Engineer: How does a binder cover a helix whose exposed hydrocarbon side chains lie among charged ones? That is the problem on UPF0291 protein B5F36_10735 from Eubacteriales, or possibly one domain of it.

The target sequence is MTEEKIRRISQLAQKSRTAAGLTEEEKAEQAALRREYIDAMKQSLKAQLDNTVVIDPDGKPRRLHPRS

The starting minibinder, of 93 residues, is SAAEELARNLFALFAFLVEQGGDENHPDILEMSRKALGYLEGVTIARLDEVERGLRQSIDAKTGEHAPAIARAANRVIRSLARMKERIRRAAQ

Predicted structure:
Amino acid sequence: MTEEKIRRISQLAQKSRTAAGLTEEEKAEQAALRREYIDAMKQSLKAQLDNTVVIDPDGKPRRLHPRS
Amino acid sequence: SAAEELARNLFALFAFLVEQGGDENHPDILEMSRKALGYLEGVTIARLDEVERGLRQSIDAKTGEHAPAIARAANRVIRSLARMKERIRRAAQ
């Protein structure tokens, strides 16, 4: 997720609140950028989860996995 | 701490998803809640308290029209953390 794309998300959000709103092309761009940002946040959070368990001095030596 | 930062980042994801037209049951909220809780099963009560504190601080700081729904998602995680801490305490009797 680049700095340009983050800036563009802010620009589109601001424009969407104006009377003119967004074009159909801009709406499609907004949806794509939002999806990319969500995916980047999920991946960053997954990496944090790995680091948190590794850093914990009482953490158990095992693979991290969903609770179920 | 790293655990408190994890909590704040989890909350930020919930907030973004709700504000983009989702609600506290958005599939990605449920997925990431489940994943985070699974990763946390191996950590100490002290780390779980840090995660809970970060979530509660984030809930308390959040304002706006969507704050109640975001808080509901975060409180669901807090309740699961409480159950995990209770299991650890019972095992350590």
């Amino acid at each position: 997720m680049t700095e340009e794309k983050i800036r563009r998300i802010s620009q589109l959000a601001q424009k969407s609140r104006t009377a003119a709103g967004l074009t159909e092309e801009e709406k499609a761009e907004q949806a794509a950028l939002r999806r990319e940002y969500i995916d980047a946040m999920k991946q960053s959070l997954k990496a944090q989860l790995d680091n948190t368990v590794v850093i914990d001095p009482d953490g158990k030596p095992r693979r991290l996995h969903p609770r179920s | 701490s790293a655990a408190e930062e994890l909590a704040r980042n989890l909350f930020a994801l919930f907030a973004f998803l709700v504000e983009q037209g989702g609600d506290e049951n958005h599939p990605d909220i449920l997925e990431m809640s489940r994943k985070a809780l699974g990763y946390l099963e191996g950590v100490t009560i002290a780390r779980l308290d840090e995660v809970e504190r970060g979530l509660r601080q984030s809930i308390d700081a959040k304002t706006g029209e969507h704050a109640p729904a975001i808080a509901r998602a975060a409180n669901r995680v807090i309740r699961s953390l409480a159950r995990m801490k209770e299991r650890i305490r019972r095992a350590a009797q």

Analyst: Its first two helices lie against the target helix that carries Ile38, Met41, Lys42, Leu45 and Leu49. All structures here are computed, and every effect on binding is estimated from them rather than measured. Each design is compared with the parent, meaning the best one so far.

Engineer: Is binding gained or reduced with M32E?

Analyst: Greatly reduced, by prediction. Met32, on the binder's second helix, rests against target Lys42, Leu45 and Lys46; with glutamate, no reliable complex emerges. An acid might suit the lysines, but burying its charge beside leucine probably costs more.

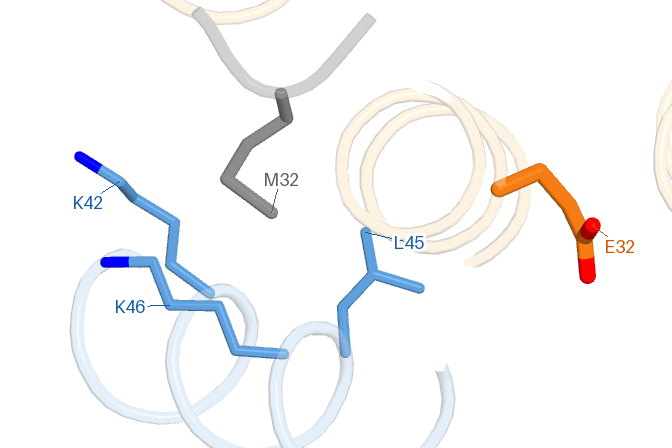
M32E is overlaid on the parent's pose, with the old side chain gray, the new one orange, and target Lys42, Leu45 and Lys46 blue. Each close-up shows one of several predicted models, with close polar atoms joined by dashes; the discussion ignores those that don't recur across predictions.

Engineer: Is the binder worse than the parent after L6K+M32I?

Analyst: Yes, it is predicted to bind far worse. In the parent, first-helix Leu6 lies against target Gln48 and Leu49, while Met32 covers target Leu45. The new design cannot be placed with confidence. Either the added charge or the shorter, branched isoleucine could disturb that packing.

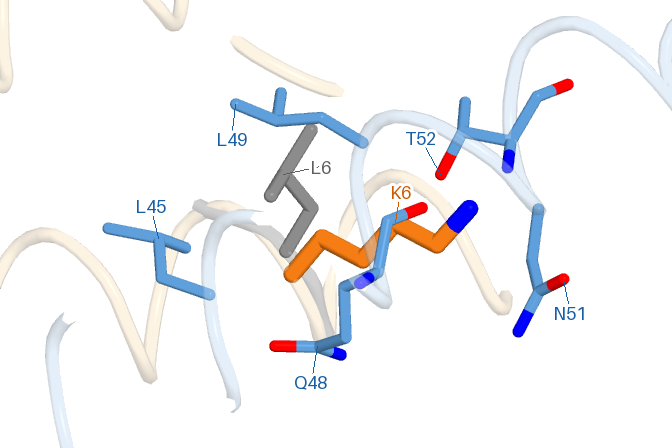
L6K is superimposed on the parent's pose near target Gln48, Leu49 and Thr52.

Engineer: Tell me what D28W+M32W does to affinity for the target.

Analyst: It lowers predicted affinity sharply. Binder Asp28, on the second helix, forms a salt bridge with target Lys42, which binder Met32 also touches. The tryptophans remove that charge pair and may crowd the lysine, though their placement is uncertain and their effects are inseparable.

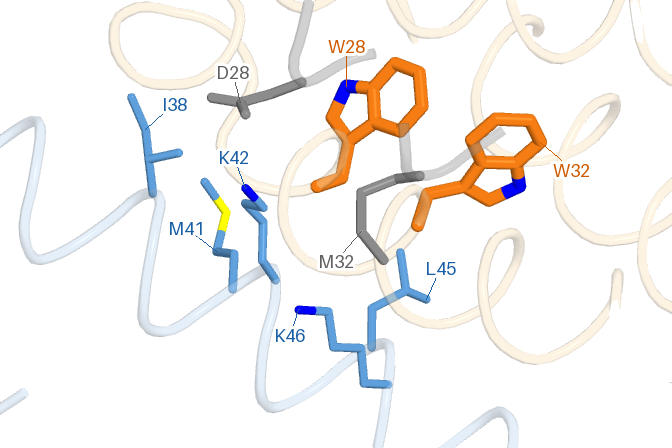
D28W+M32W is laid onto the parent's pose beside target Ile38, Lys42 and Leu45.

Engineer: Does V43H gain binding or lose it?

Analyst: It loses a great deal in the prediction. Val43 sits in a binder loop with no steady hold on the target, yet histidine leaves the docking unresolved. The contacts don't explain this result.

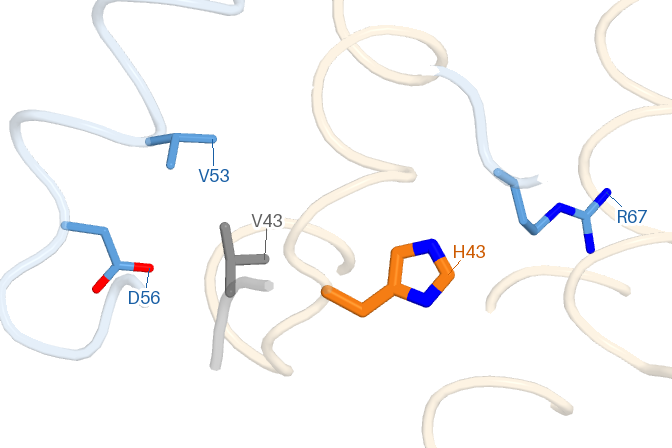
V43H is overlaid on the parent's pose with target Val53, Asp56 and Arg67.

Engineer: Does L10R+K35D make a worse binder than the parent?

Analyst: Yes, modelled binding is much worse, with no dependable arrangement. The binder's first-helix Leu10 normally meets target Leu45, and its second-helix Lys35 lies along target Lys46. Aspartate might attract that lysine but offers less hydrocarbon, while arginine brings charge to a nonpolar contact. Either could be responsible.

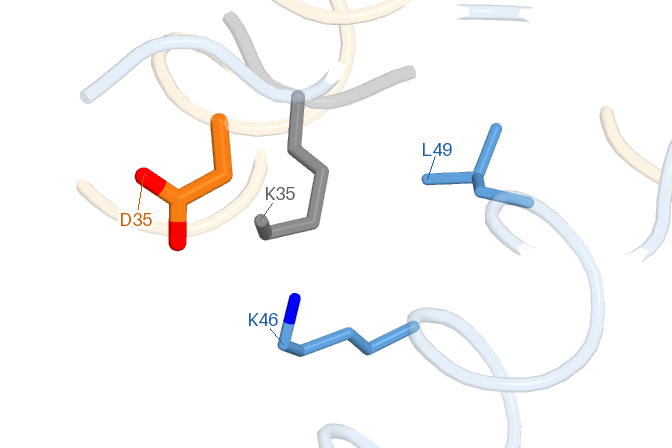
K35D is shown with target Lys46 and Leu49.

Engineer: What does S80E do to affinity?

Analyst: It leaves predicted affinity about the same. Position 80 is on the binder's fourth helix, where neither serine nor glutamate keeps contact with the target, which plausibly explains the tolerance. The starting design remains the parent.

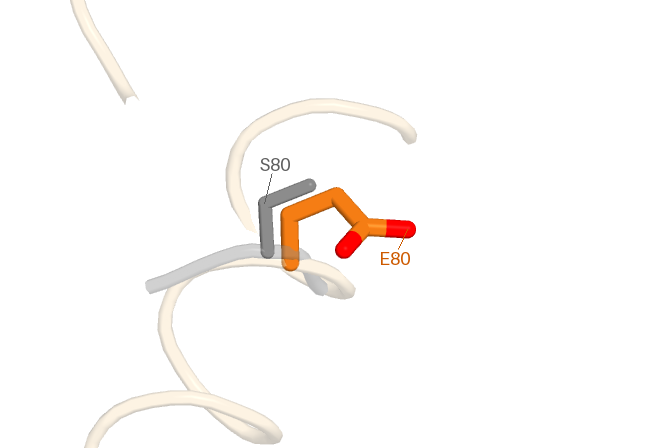
S80E is shown with no target residue near enough to draw.

Engineer: Is binding gained or reduced with L17Y+T44K?

Analyst: Computed binding is heavily reduced. The parent sets first-helix Leu17 against target Ile38 and loop residue Thr44 against target Asp58. Lysine looks compatible with that acid, and tyrosine may be too bulky, but there is no trustworthy new structure, and neither replacement is seen alone.

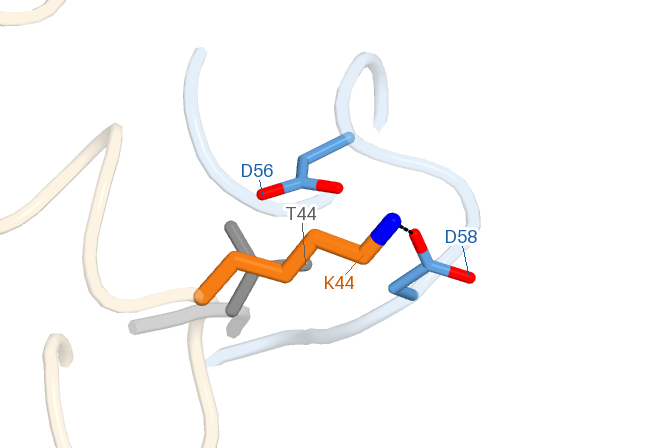
T44K appears beside target Asp56 and Asp58.

Engineer: Is the binder worse than the parent after L13Y?

Analyst: Yes, it is expected to bind worse. Leu13, on the binder's first helix, nestles among target Met41, Lys42 and Leu45. With tyrosine the binding mode is uncertain; a large ring ending in a hydroxyl may fit that space poorly.

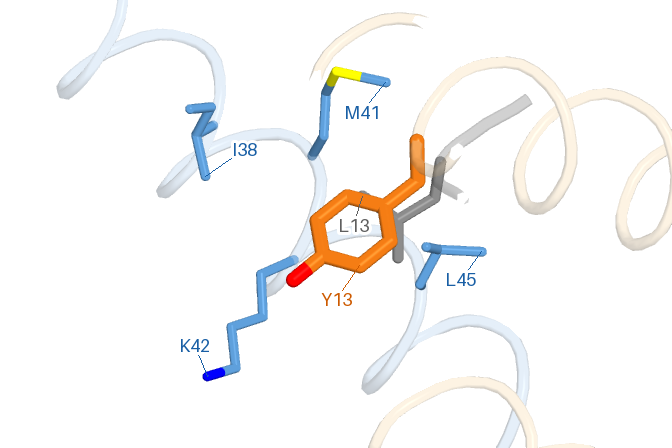
L13Y is drawn among target Ile38, Met41, Lys42 and Leu45.

Engineer: Tell me what D28N does to affinity.

Analyst: It lowers predicted affinity steeply, and the complex becomes ill defined. Asparagine is about the size of binder Asp28 but cannot form its salt bridge to target Lys42. That suggests the negative charge itself matters.

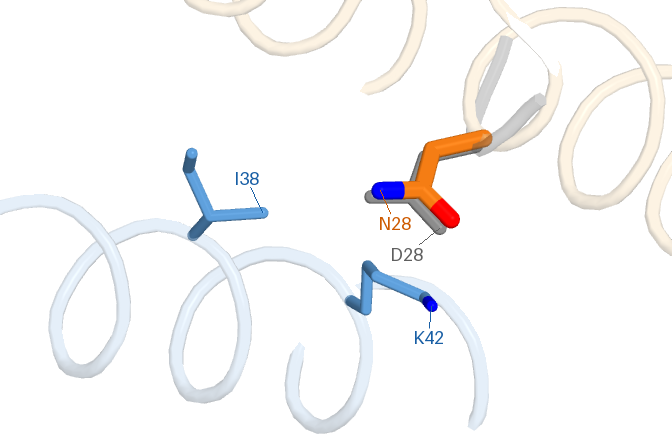
D28N is superimposed on the parent's pose near target Ile38 and Lys42.

Engineer: Does binding rise or fall with D28Y+R47S?

Analyst: Predicted binding falls a long way, without a reliable docking. Tyrosine again removes the acid facing target Lys42. Serine shortens the binder's third-helix Arg47, which leans on target Asp56 and Pro57. Given D28N, the lost charge could suffice, so serine's share is unknown.

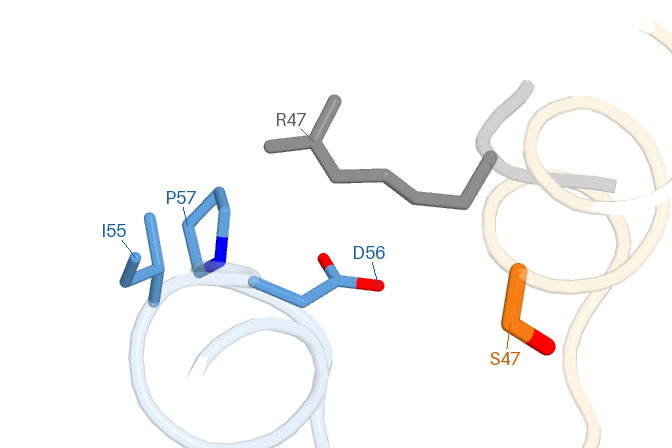
R47S is laid onto the parent's pose beside target Ile55, Asp56 and Pro57.

Engineer: Is N9Y+Y39S a worse binder than the parent?

Analyst: Yes, it is modelled as worse. The binder's first-helix Asn9 hydrogen-bonds to target Gln48 and touches Leu45; its second-helix Tyr39 spans target Leu49, Asp50 and Leu64. The new contacts are unresolved, but losing either the compact amide or the broad ring could hurt.

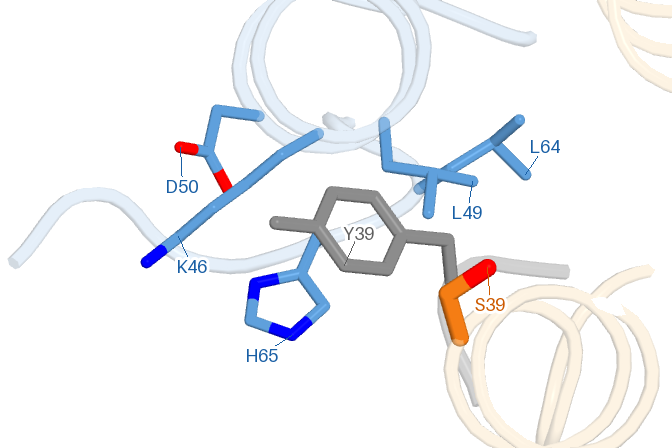
Y39S is shown with target Leu49, Asp50 and Leu64.

Engineer: What happens to affinity with M32A?

Analyst: Predicted affinity drops, and the binder's position becomes doubtful. Alanine probably cannot cover target Lys42, Leu45 and Lys46 as methionine does. The loss is milder than with glutamate, consistent with a gap costing less than a buried charge.

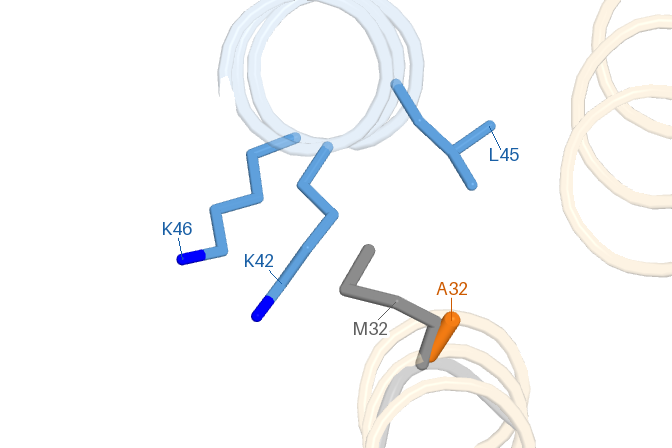
M32A is overlaid on the parent's pose with target Lys42, Leu45 and Lys46.

Engineer: Is binding gained or reduced with L13I+G38E?

Analyst: Reduced, in the prediction, with no settled complex. Isoleucine branches nearer the backbone than binder Leu13, perhaps spoiling the fit against target Met41, Lys42 and Leu45. Binder Gly38, on the second helix, has no lasting target contact, but glutamate there may contribute too.

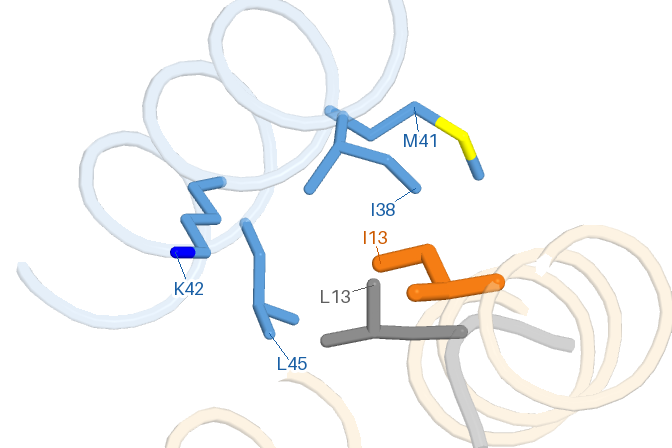
L13I appears among target Ile38, Met41, Lys42 and Leu45.

Engineer: Is the binder worse than the parent after L6I?

Analyst: No, it is predicted to bind better. Binder Ile6 keeps leucine's contacts with target Gln48 and Leu49 and adds Thr52. Elsewhere, binder Gly38 gains a backbone-to-backbone hydrogen bond with target Arg67, and binder Tyr39 reaches target His65 and Pro66. The altered branching may help the binder settle against that target loop. This design becomes the parent.

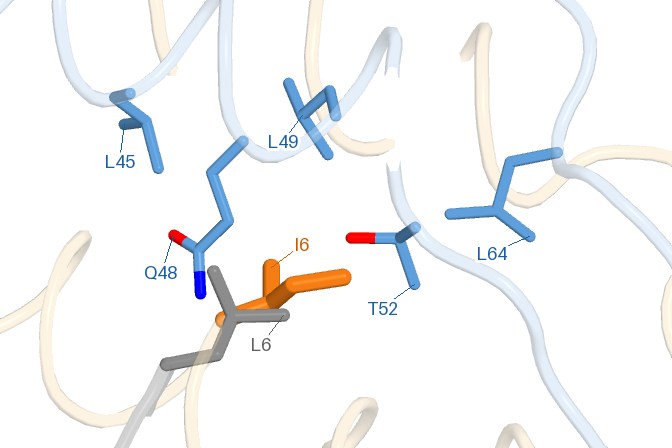
L6I is drawn with target Gln48, Leu49 and Thr52.

Engineer: Tell me what A3L+G38S does to affinity.

Analyst: It raises predicted affinity. On the binder's first helix, Ala3 has no steady contact, whereas Leu3 grazes target Thr52, Val54 and Leu64. Binder Ser38 keeps the backbone bond to target Arg67, though binder Ile6 loses target Thr52. Leucine may extend the nonpolar cover, and serine may steady a backbone that glycine leaves flexible. Neither can be credited alone, and both carry forward.

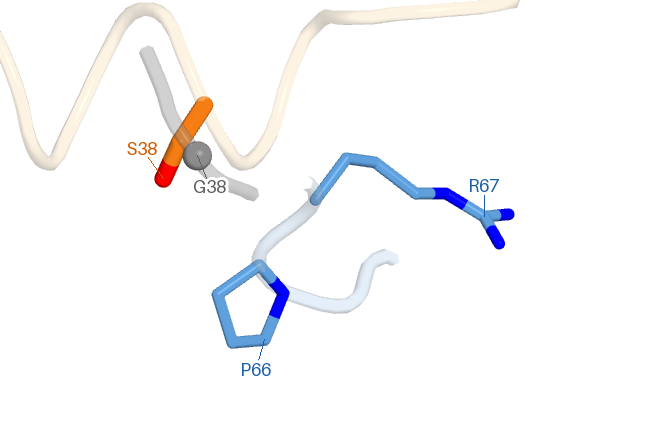
G38S is shown beside target Pro66 and Arg67.

Engineer: Is binding gained or reduced with L17I+A36V?

Analyst: Gained, by prediction. Binder Ile17 meets target Ile38, as leucine does. On the binder's second helix, Ala36 only brushes target Leu49, and Val36 brushes Leu45 as well. A snugger nonpolar fit is plausible, but the contacts change too little to establish the cause. Both replacements are kept.

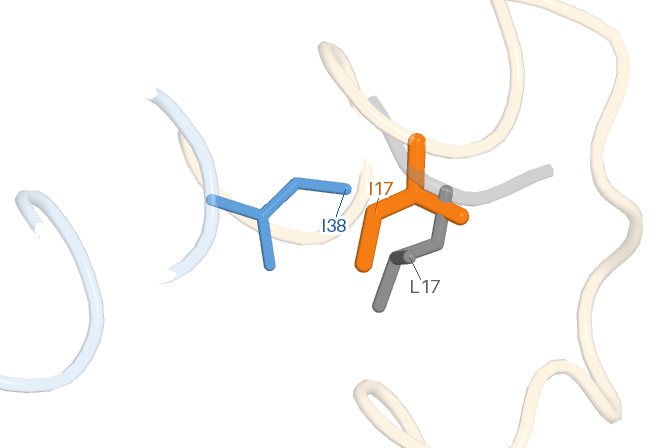
L17I appears next to target Ile38.

Engineer: Which design ranks best overall?

Analyst: The one carrying A3L+L6I+L17I+A36V+G38S, which has a confidently modelled interface and is predicted to bind far better than the start.

Its sequence is SALEEIARNLFALFAFIVEQGGDENHPDILEMSRKVLSYLEGVTIARLDEVERGLRQSIDAKTGEHAPAIARAANRVIRSLARMKERIRRAAQ

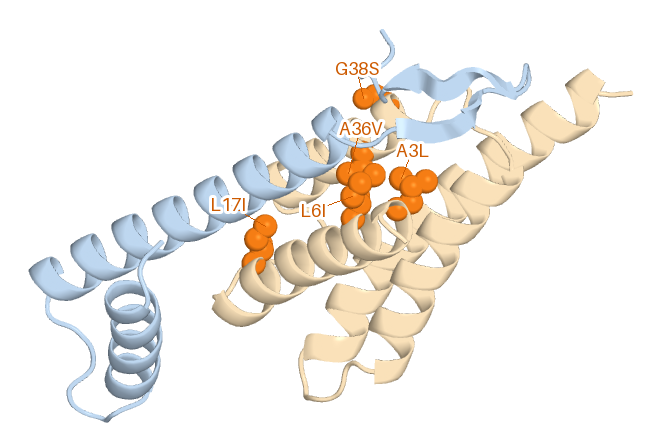
The whole final complex shows the target in pale blue, the binder in pale orange, and side chains that differ from the start as orange spheres.

Engineer: So what does this target want from a binder?

Analyst: The predictions favor a closely fitted nonpolar strip along the target helix. Binder Ile6 meets target Gln48 and Leu49, binder Leu10 and Met32 cover target Leu45, binder Leu13 meets target Met41 and Lys42, and binder Phe16 and Ile17 cover target Ile38.

Around that strip they favor matched polar groups: the binder's acidic Asp28 and Glu31 pair with target Lys42, and its amides Asn9 and Gln20 hydrogen-bond to target Gln48 and Arg34, respectively. The ring of binder Tyr39 bridges target Leu49 and the loop from Leu64 to Pro66, while binder Ser38 and Glu41 hold target Arg67 through hydrogen bonds involving the backbone. Binder Phe16, Gln20, Glu31 and Glu41 are never varied, so their roles rest on modelled contacts alone.

The predictions argue against neutralizing binder Asp28, shrinking or charging Met32, or putting tyrosine at 13 or histidine at 43. Paired replacements also caution against charge or large rings elsewhere in the strip. They favor keeping leucine at 13, methionine at 32 and the acid at 28, while adjusting the shape and reach of the aliphatic side chains around them.